A protein surface that mixes charged and nonpolar side chains poses a problem of compensation. Covering the nonpolar groups releases water, which generally helps association, but any polar group buried along with them needs a new partner. The target here, the addiction module toxin RelE from Candidatus Synechococcus spongiarum, presented such a surface to a helical minibinder of 71 residues.

The target sequence was: MATGRRLEHSGEFERALQSFAKKDRRLREQVGKVLELRLQQGPGNDPKLQRVEGCPVFKTRIPAQGRGKRGGARVIYYCDHERLLPLFIYIKSKKENTNREDIGQIRNALQAAGLWPE

The starting binder sequence was: MSIETDLFLIRMAASDGDSDEILSILKRAKDENKDPDVKRFLKRGIRQYKESGNADLAIEILKILKKKFLQ

A model of the two together, with the target as the first chain:
Amino acid sequence: MATGRRLEHSGEFERALQSFAKKDRRLREQVGKVLELRLQQGPGNDPKLQRVEGCPVFKTRIPAQGRGKRGGARVIYYCDHERLLPLFIYIKSKKENTNREDIGQIRNALQAAGLWPE
Amino acid sequence: MSIETDLFLIRMAASDGDSDEILSILKRAKDENKDPDVKRFLKRGIRQYKESGNADLAIEILKILKKKFLQ
């Protein structure tokens, strides 16, 4: 009962994760393991995302099952003392970094959750 | 693995229709928990899930667990 932080849901994140998991059947479990760690410990040394109006949004790496340690997914998530909200997921080999369209999706998810500053 | 993360994972497995993953999540939750009342509840829930194949039942099992043991 000690954490106080909740794992919240974003439909866009869940749909994207489901799509990627079709090609990597262990991806959901690996995402779950990393999110569990961040739920308990917070963002640690994960880089903070820019251009999100100072929201505590971070990026973490998810290892790719069966692809060695070079490839994998990236998860963008919001984390404060009250909640952990996964926002966006992408595959490193298909995308170098988040683009403007991705930032728009992140903003929309934060707005829907009431977390985007007015 | 916390109940929060198990709920996230089981909702995803249910959405995909992945009966084997749903069962794996429930069994892991049972095996990892040391409270015999929780183990008995989950053992009964697993039996019910196996009989019905109902993914919504599996999600509800974990929701009830959260309410009973997390206040």

Each design was made by substitution in the current lead, the best binder so far, and was then compared with it. All structures and changes in binding came from calculation, not from experiment.

The first design combined F8N and D16Y in the binder's first helix, exchanging an aromatic ring for a small amide and a carboxylate for a phenol. The starting binder had no reliable placement on the target, so no contacts could be assigned to its Phe8 or Asp16. The pair was computed to be unfavorable. The variant could not be placed reliably either, which left the cause unknown.

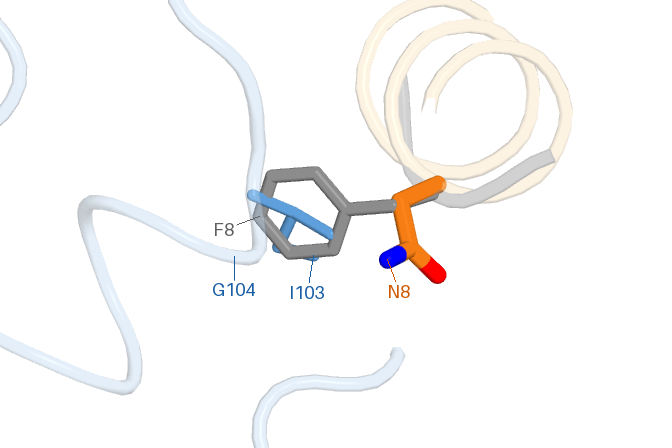
F8N is shown near target Ile103 and Gly104, with the old binder laid onto the new pose, the old side chain gray, the new one orange and target residues blue. These views use one predicted model apiece and draw its polar contacts as dashes; only those that persist from model to model count as bonds in the text.

The next design, F8Y, added a hydroxyl to the ring of binder Phe8, whose partners remained undefined. Predicted affinity was lower. No dependable binding mode emerged to show what the hydroxyl had done.

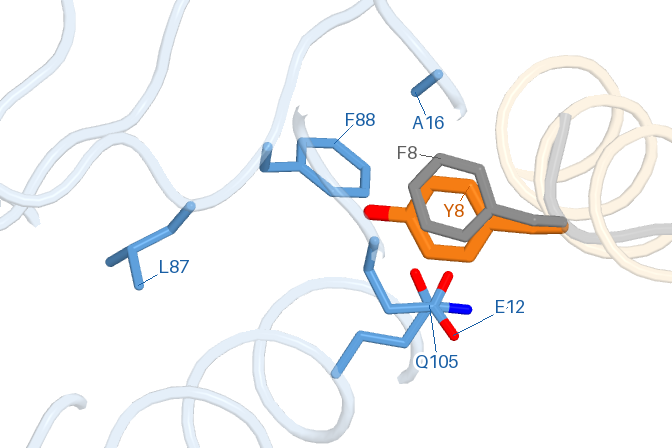
F8Y is shown with target Glu12, Ala16, Leu87, Phe88 and Gln105, the old binder laid onto the new pose.

S2W put a bulky indole in place of Ser2, a residue without assigned contacts in the binder's N-terminal loop. The calculation disfavored it. The added nonpolar surface did not give the complex a defined geometry.

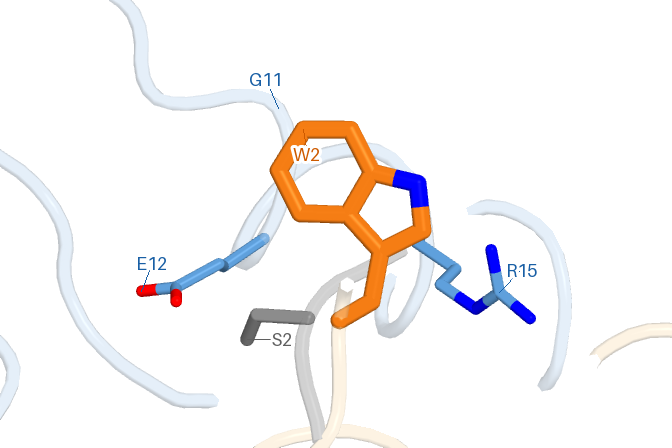
S2W is shown with target Gly11, Glu12 and Arg15, the old binder laid onto the new pose.

E4L and Q71D together removed a negative charge from the binder's first helix and added one at its C-terminus. Neither original residue had known partners. This design was computed to be unfavorable, and its orientation was too uncertain to suggest which substitution was responsible.

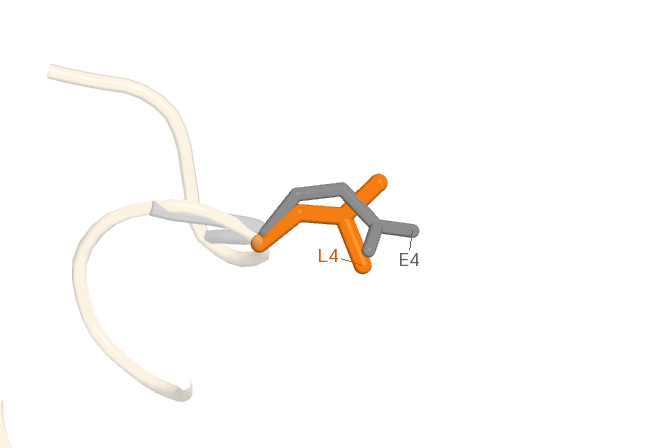
E4L is shown with the old binder laid onto the new pose and no target residue close enough to draw.

E21H replaced an acid in the binder's second helix, while G45I added a branched side chain to the third. Contacts for the old residues were again unavailable. Predicted affinity was lower, with no trustworthy complex to explain why.

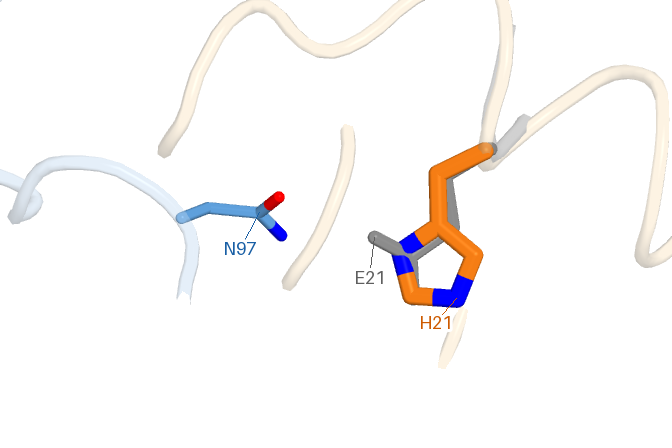
E21H is shown near target Asn97, the old binder laid onto the new pose.

Another design paired T5K, which added a positive charge to the first helix, with L70V near the binder's C-terminus. What Thr5 and Leu70 of the binder touched was unknown. The pair was disfavored by the calculation. Its placement was unresolved, and the starting sequence remained the current lead.

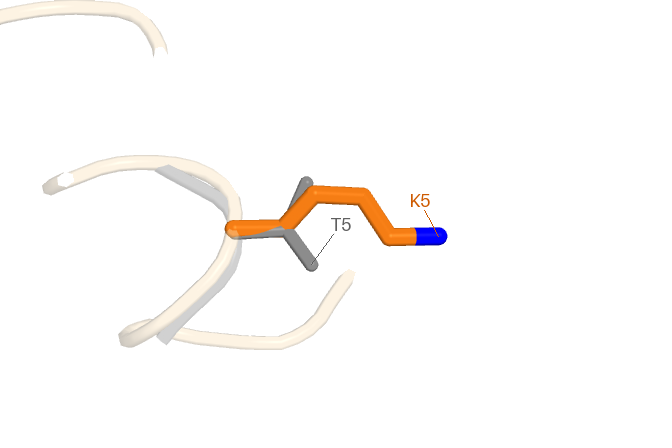
T5K is shown with the old binder laid onto the new pose and no target residue within drawing range.

E4Q converted binder Glu4, in the first helix and without assigned partners, to its neutral amide. Predicted affinity was higher, and the binder now took up a defined position. Its Gln4 hydrogen-bonded to the backbone of target Arg5 and Leu7 and lay against target Arg6, Leu7 and Leu39. An amide can both donate and accept hydrogen bonds, whereas a carboxylate only accepts them and a leucine side chain does neither. This probably suited glutamine to the exposed backbone of the target loop. The design became the current lead.

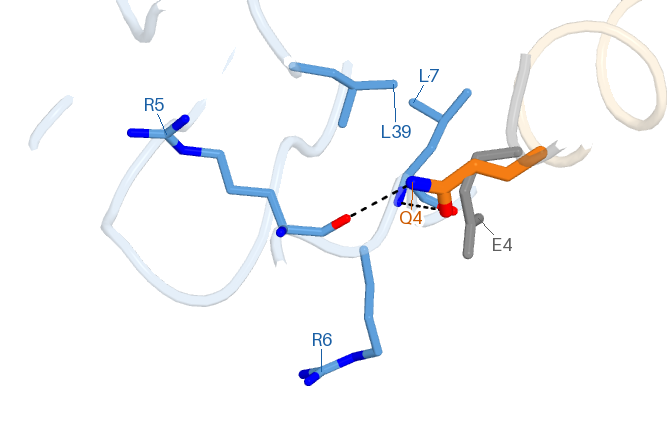
E4Q is shown with target Arg5, Arg6, Leu7 and Leu39.

M12L and E21D were then made together. Binder Met12, in the first helix, had rested against target Glu14, Leu17, Gln18 and Arg28, with a backbone hydrogen bond to Gln18, and binder Glu21 had formed a salt bridge with target Arg28. The pair was computed to be favorable. Leu12 kept the methionine's contacts except that with Leu17, and Asp21 kept the salt bridge. Shorter, less flexible side chains may have made similar interactions at a lower entropic cost, although their contributions could not be separated. Both were carried forward.

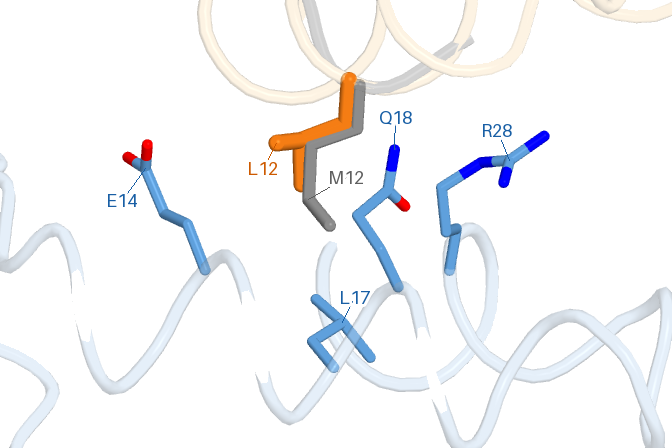
M12L is shown with target Glu14, Leu17, Gln18 and Arg28.

T5I replaced binder Thr5, which had sat against target Gly32 and hydrogen-bonded to target Glu36. The substitution was strongly disfavored by the calculation. The binder no longer had a reliable position, so no new contacts could be read. Loss of the hydroxyl's hydrogen bond may have mattered in this sequence background.

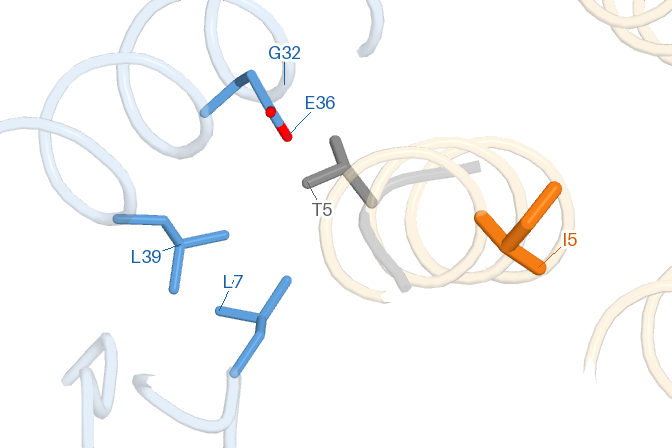
T5I is shown with target Leu7, Gly32, Glu36 and Leu39, the variant laid onto the earlier pose.

F8M exchanged a ring for a flexible thioether chain. In the current lead, binder Phe8 nestled among target Leu7, Glu14, Leu17 and Leu35. Predicted affinity was much lower, and the binding mode became uncertain. Since methionine is also nonpolar, this leucine-rich patch seemed to reward shape or rigidity as well as hydrophobicity.

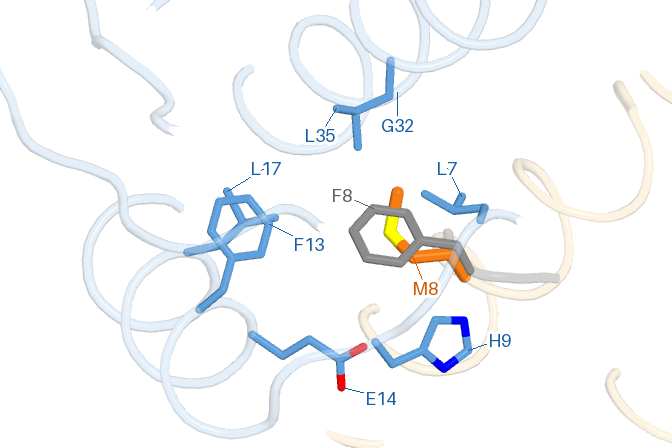
F8M is shown on the earlier pose, with target residues including Leu7, Phe13, Leu17 and Leu35.

F8H placed an imidazole at the same position, while D21E lengthened the binder acid that paired with target Arg28. The design was computed to be highly unfavorable and had no well-defined complex. Glutamate at position 21 had been compatible with an earlier lead, so suspicion fell mainly on putting a polar ring among leucines, though that substitution was not tested alone.

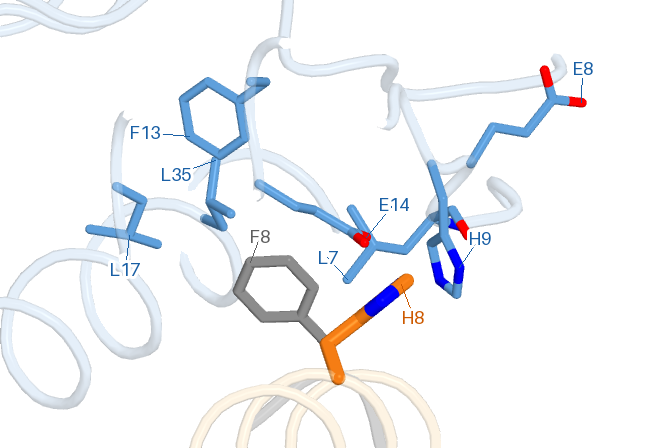
F8H is shown on the earlier pose, with target residues including Leu7, His9, Glu14 and Leu35.

L9Y enlarged Leu9 of the binder's first helix, which had lain against target Arg28 and Gly32. The calculation strongly disfavored it, and the binder could no longer be placed with confidence. Glycine lets a neighboring helix approach closely, so there was probably too little room for a tyrosine ring.

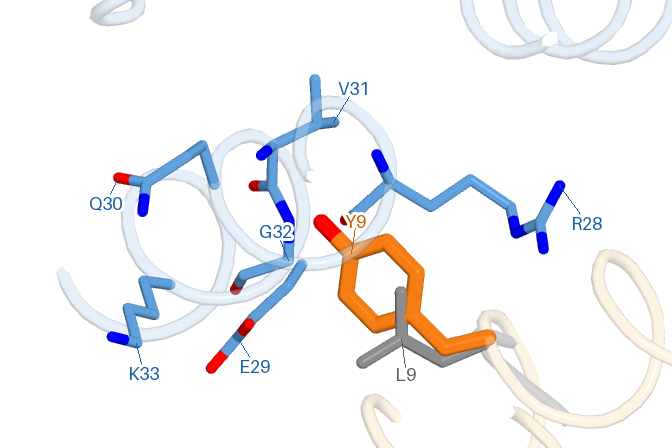
L9Y is shown beside target residues Arg28 through Lys33, the variant laid onto the earlier pose.

T5V swapped the hydroxyl of binder Thr5 for a methyl group, preserving the shape of the residue that met target Gly32 and Glu36. Predicted affinity was far lower, with no dependable geometry. Because size had hardly changed, the result suggested that this lead relied on the hydrogen bond to Glu36.

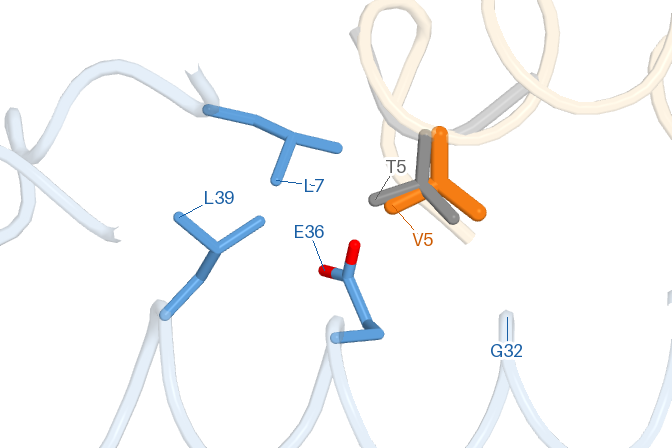
T5V is shown with target Leu7, Gly32, Glu36 and Leu39, the variant laid onto the earlier pose.

R11N and D21L each removed a charge. Binder Arg11, in the first helix, had made a hydrogen bond to target His9 and a salt bridge to target Glu14, while binder Asp21 had paired with target Arg28. Predicted affinity was essentially unchanged. Asn11 found no lasting partner, and Leu21 leaned on target Glu29. Binder Phe8 also gained contact with target His9, and binder Met1 left target Gly32. The lost salt bridges may have been worth little in competition with water, or the new packing may have offset them. Neither substitution was kept.

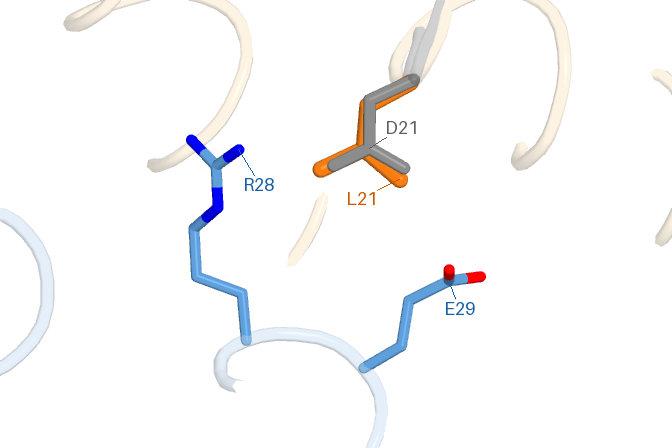
D21L is shown with target Arg28 and Glu29.

The next design combined T5I with S15Q, both in the first helix. Binder Thr5 had touched target Gly32 and hydrogen-bonded to Glu36, and binder Ser15 had hydrogen-bonded to target Gln18. The combination was strongly favored by the calculation and became the current lead. Ile5 spread across target Gly32, Leu35, Glu36 and Leu39, Gln15 retained the bond to Gln18, and binder Gln4 gave up its contact with Leu39.

T5I alone had been strongly disfavored in the same background, so its effect depended on S15Q, which was never tried separately. Perhaps the longer glutamine let the helix settle where isoleucine's packing outweighed the lost hydrogen bond, but the contacts did not fully explain the reversal.

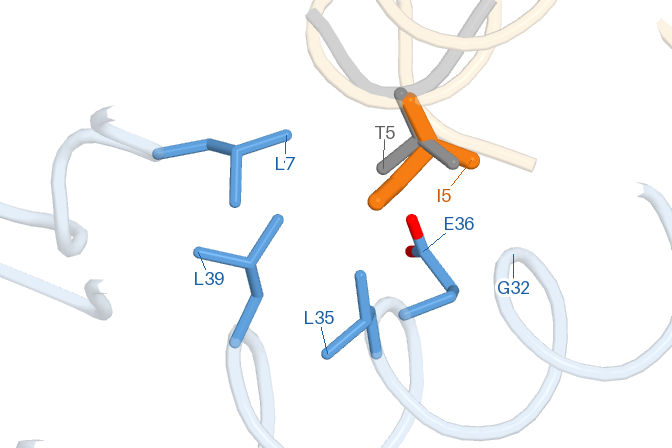
T5I is shown with target Leu7, Gly32, Leu35, Glu36 and Leu39.

K43R exchanged one basic residue for another in the binder's third helix, where Lys43 had no persistent contact with the target. The substitution was computed to be about neutral. Arg43 likewise stayed out of the interface, which probably accounted for the result, and it was not retained.

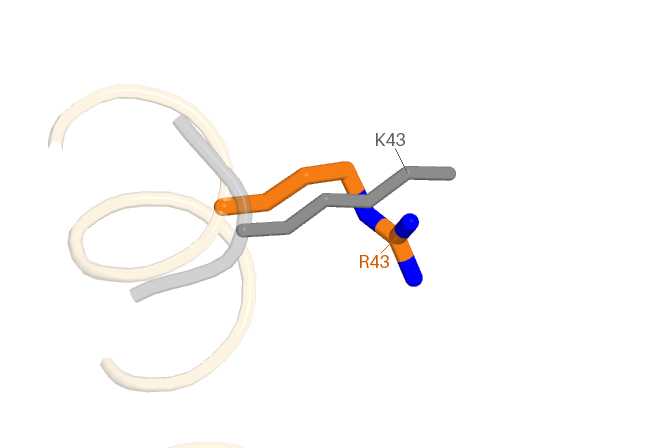
K43R is shown with no target residue near enough to draw.

R11H and D18G altered binder Arg11, the partner of target His9 and Glu14, and binder Asp18, a loop residue salt-bridged to target Arg28. Predicted affinity was much lower. Neither new residue engaged the target steadily, although the binder's own Arg28 gained a salt bridge to target Glu29. The Arg11 contacts had been lost before without a net penalty, so the likelier cause was removal of the Asp18 charge or loosening of the loop by glycine. A cost specific to histidine could not be excluded.

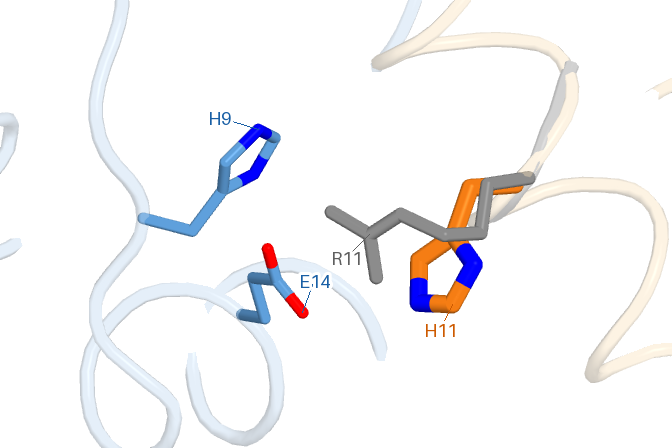
R11H is shown with target His9 and Glu14.

F8L and D16A shortened two side chains of the first helix. In the current lead, binder Phe8 contacted target Leu7, Phe13, Leu17 and Leu35, and binder Asp16 formed a salt bridge with target Arg28. The calculation showed no clear preference, and the lead stood. Of the ring's partners, Leu8 reached only Leu7, while Ala16 met target Lys22. Binder Leu12 traded target Glu14 for Leu17, binder Gln15 and Asp21 gained packing against target Gln18 and Arg25 respectively, and binder Leu9 lost target Arg28. Gains and losses appeared to cancel.

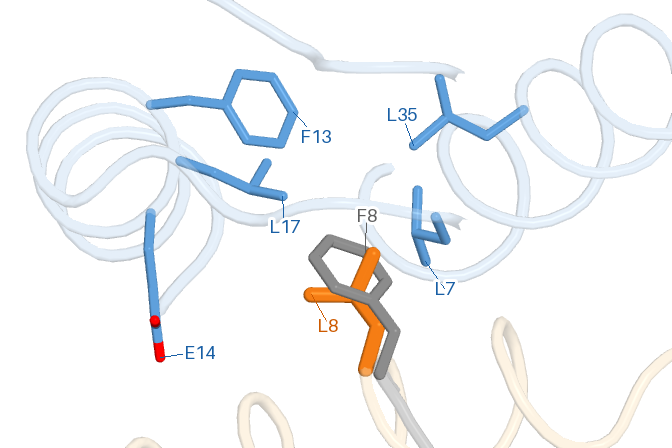
F8L is shown with target Leu7, Phe13, Glu14, Leu17 and Leu35.

D16A was then made alone, removing the binder carboxylate that paired with target Arg28. It was computed to be favorable and was kept. Ala16 only grazed target Gln18 and Arg28, and binder Phe8 lost contact with target Leu17, so the contacts offered no direct explanation. Alanine favors a helix more than aspartate does, and the charge may have been redundant, since binder Asp18 and Asp21 already served the same arginine. The comparison also implied that F8L had cancelled this benefit in the preceding design.

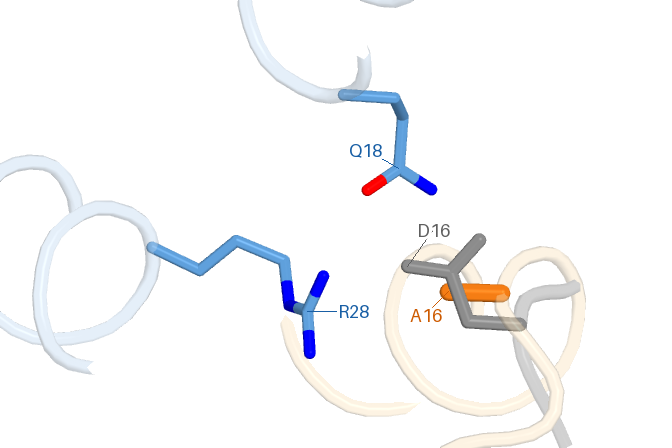
D16A is shown with target Gln18 and Arg28.

This design was the best overall, carrying E4Q, T5I, M12L, S15Q, D16A and E21D. Its predicted affinity was far higher than that of the starting binder, and its interface was modelled with confidence.

Its sequence was: MSIQIDLFLIRLAAQAGDSDDILSILKRAKDENKDPDVKRFLKRGIRQYKESGNADLAIEILKILKKKFLQ

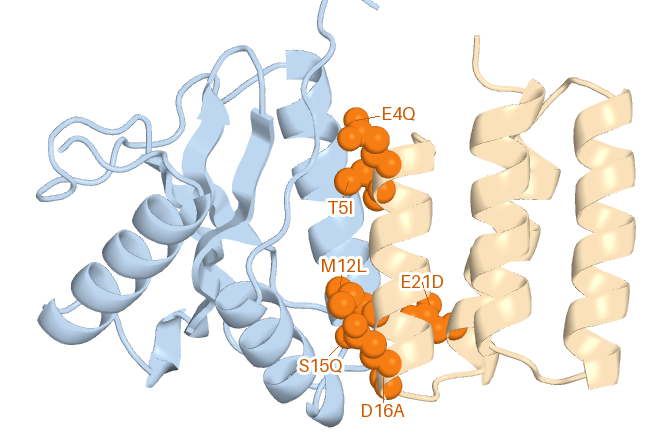
The whole final complex is shown with the target pale blue, the binder pale orange and the side chains that differ from the start as orange spheres.

Taken together, the predictions favored a binder helix with a closely fitted nonpolar face and polar partners at its edges. At the center, they preferred phenylalanine at binder position 8 against target Leu7 and Leu35, leucine at position 9 over target Gly32, and leucine at position 12, tested only alongside E21D, near target Glu14 and Gln18. Position 5 was best filled by isoleucine when glutamine occupied position 15, but by threonine when serine did. At one edge, a neutral amide at position 4 matched the backbone of the target loop, while binder Met1 and Ser2 met target Glu36. At the other, binder Asp18 and Asp21 paired with target Arg28, the former apparently mattering more, and alanine was preferred to a further acid at position 16. The hydrogen bond from binder Arg11 to target His9 appeared dispensable.

The predictions argued against an acid at binder position 4, a flexible or polar replacement at position 8, a bulky ring at position 9, loss of the position 5 hydroxyl on its own, and removal of the charges at positions 11 and 18 together.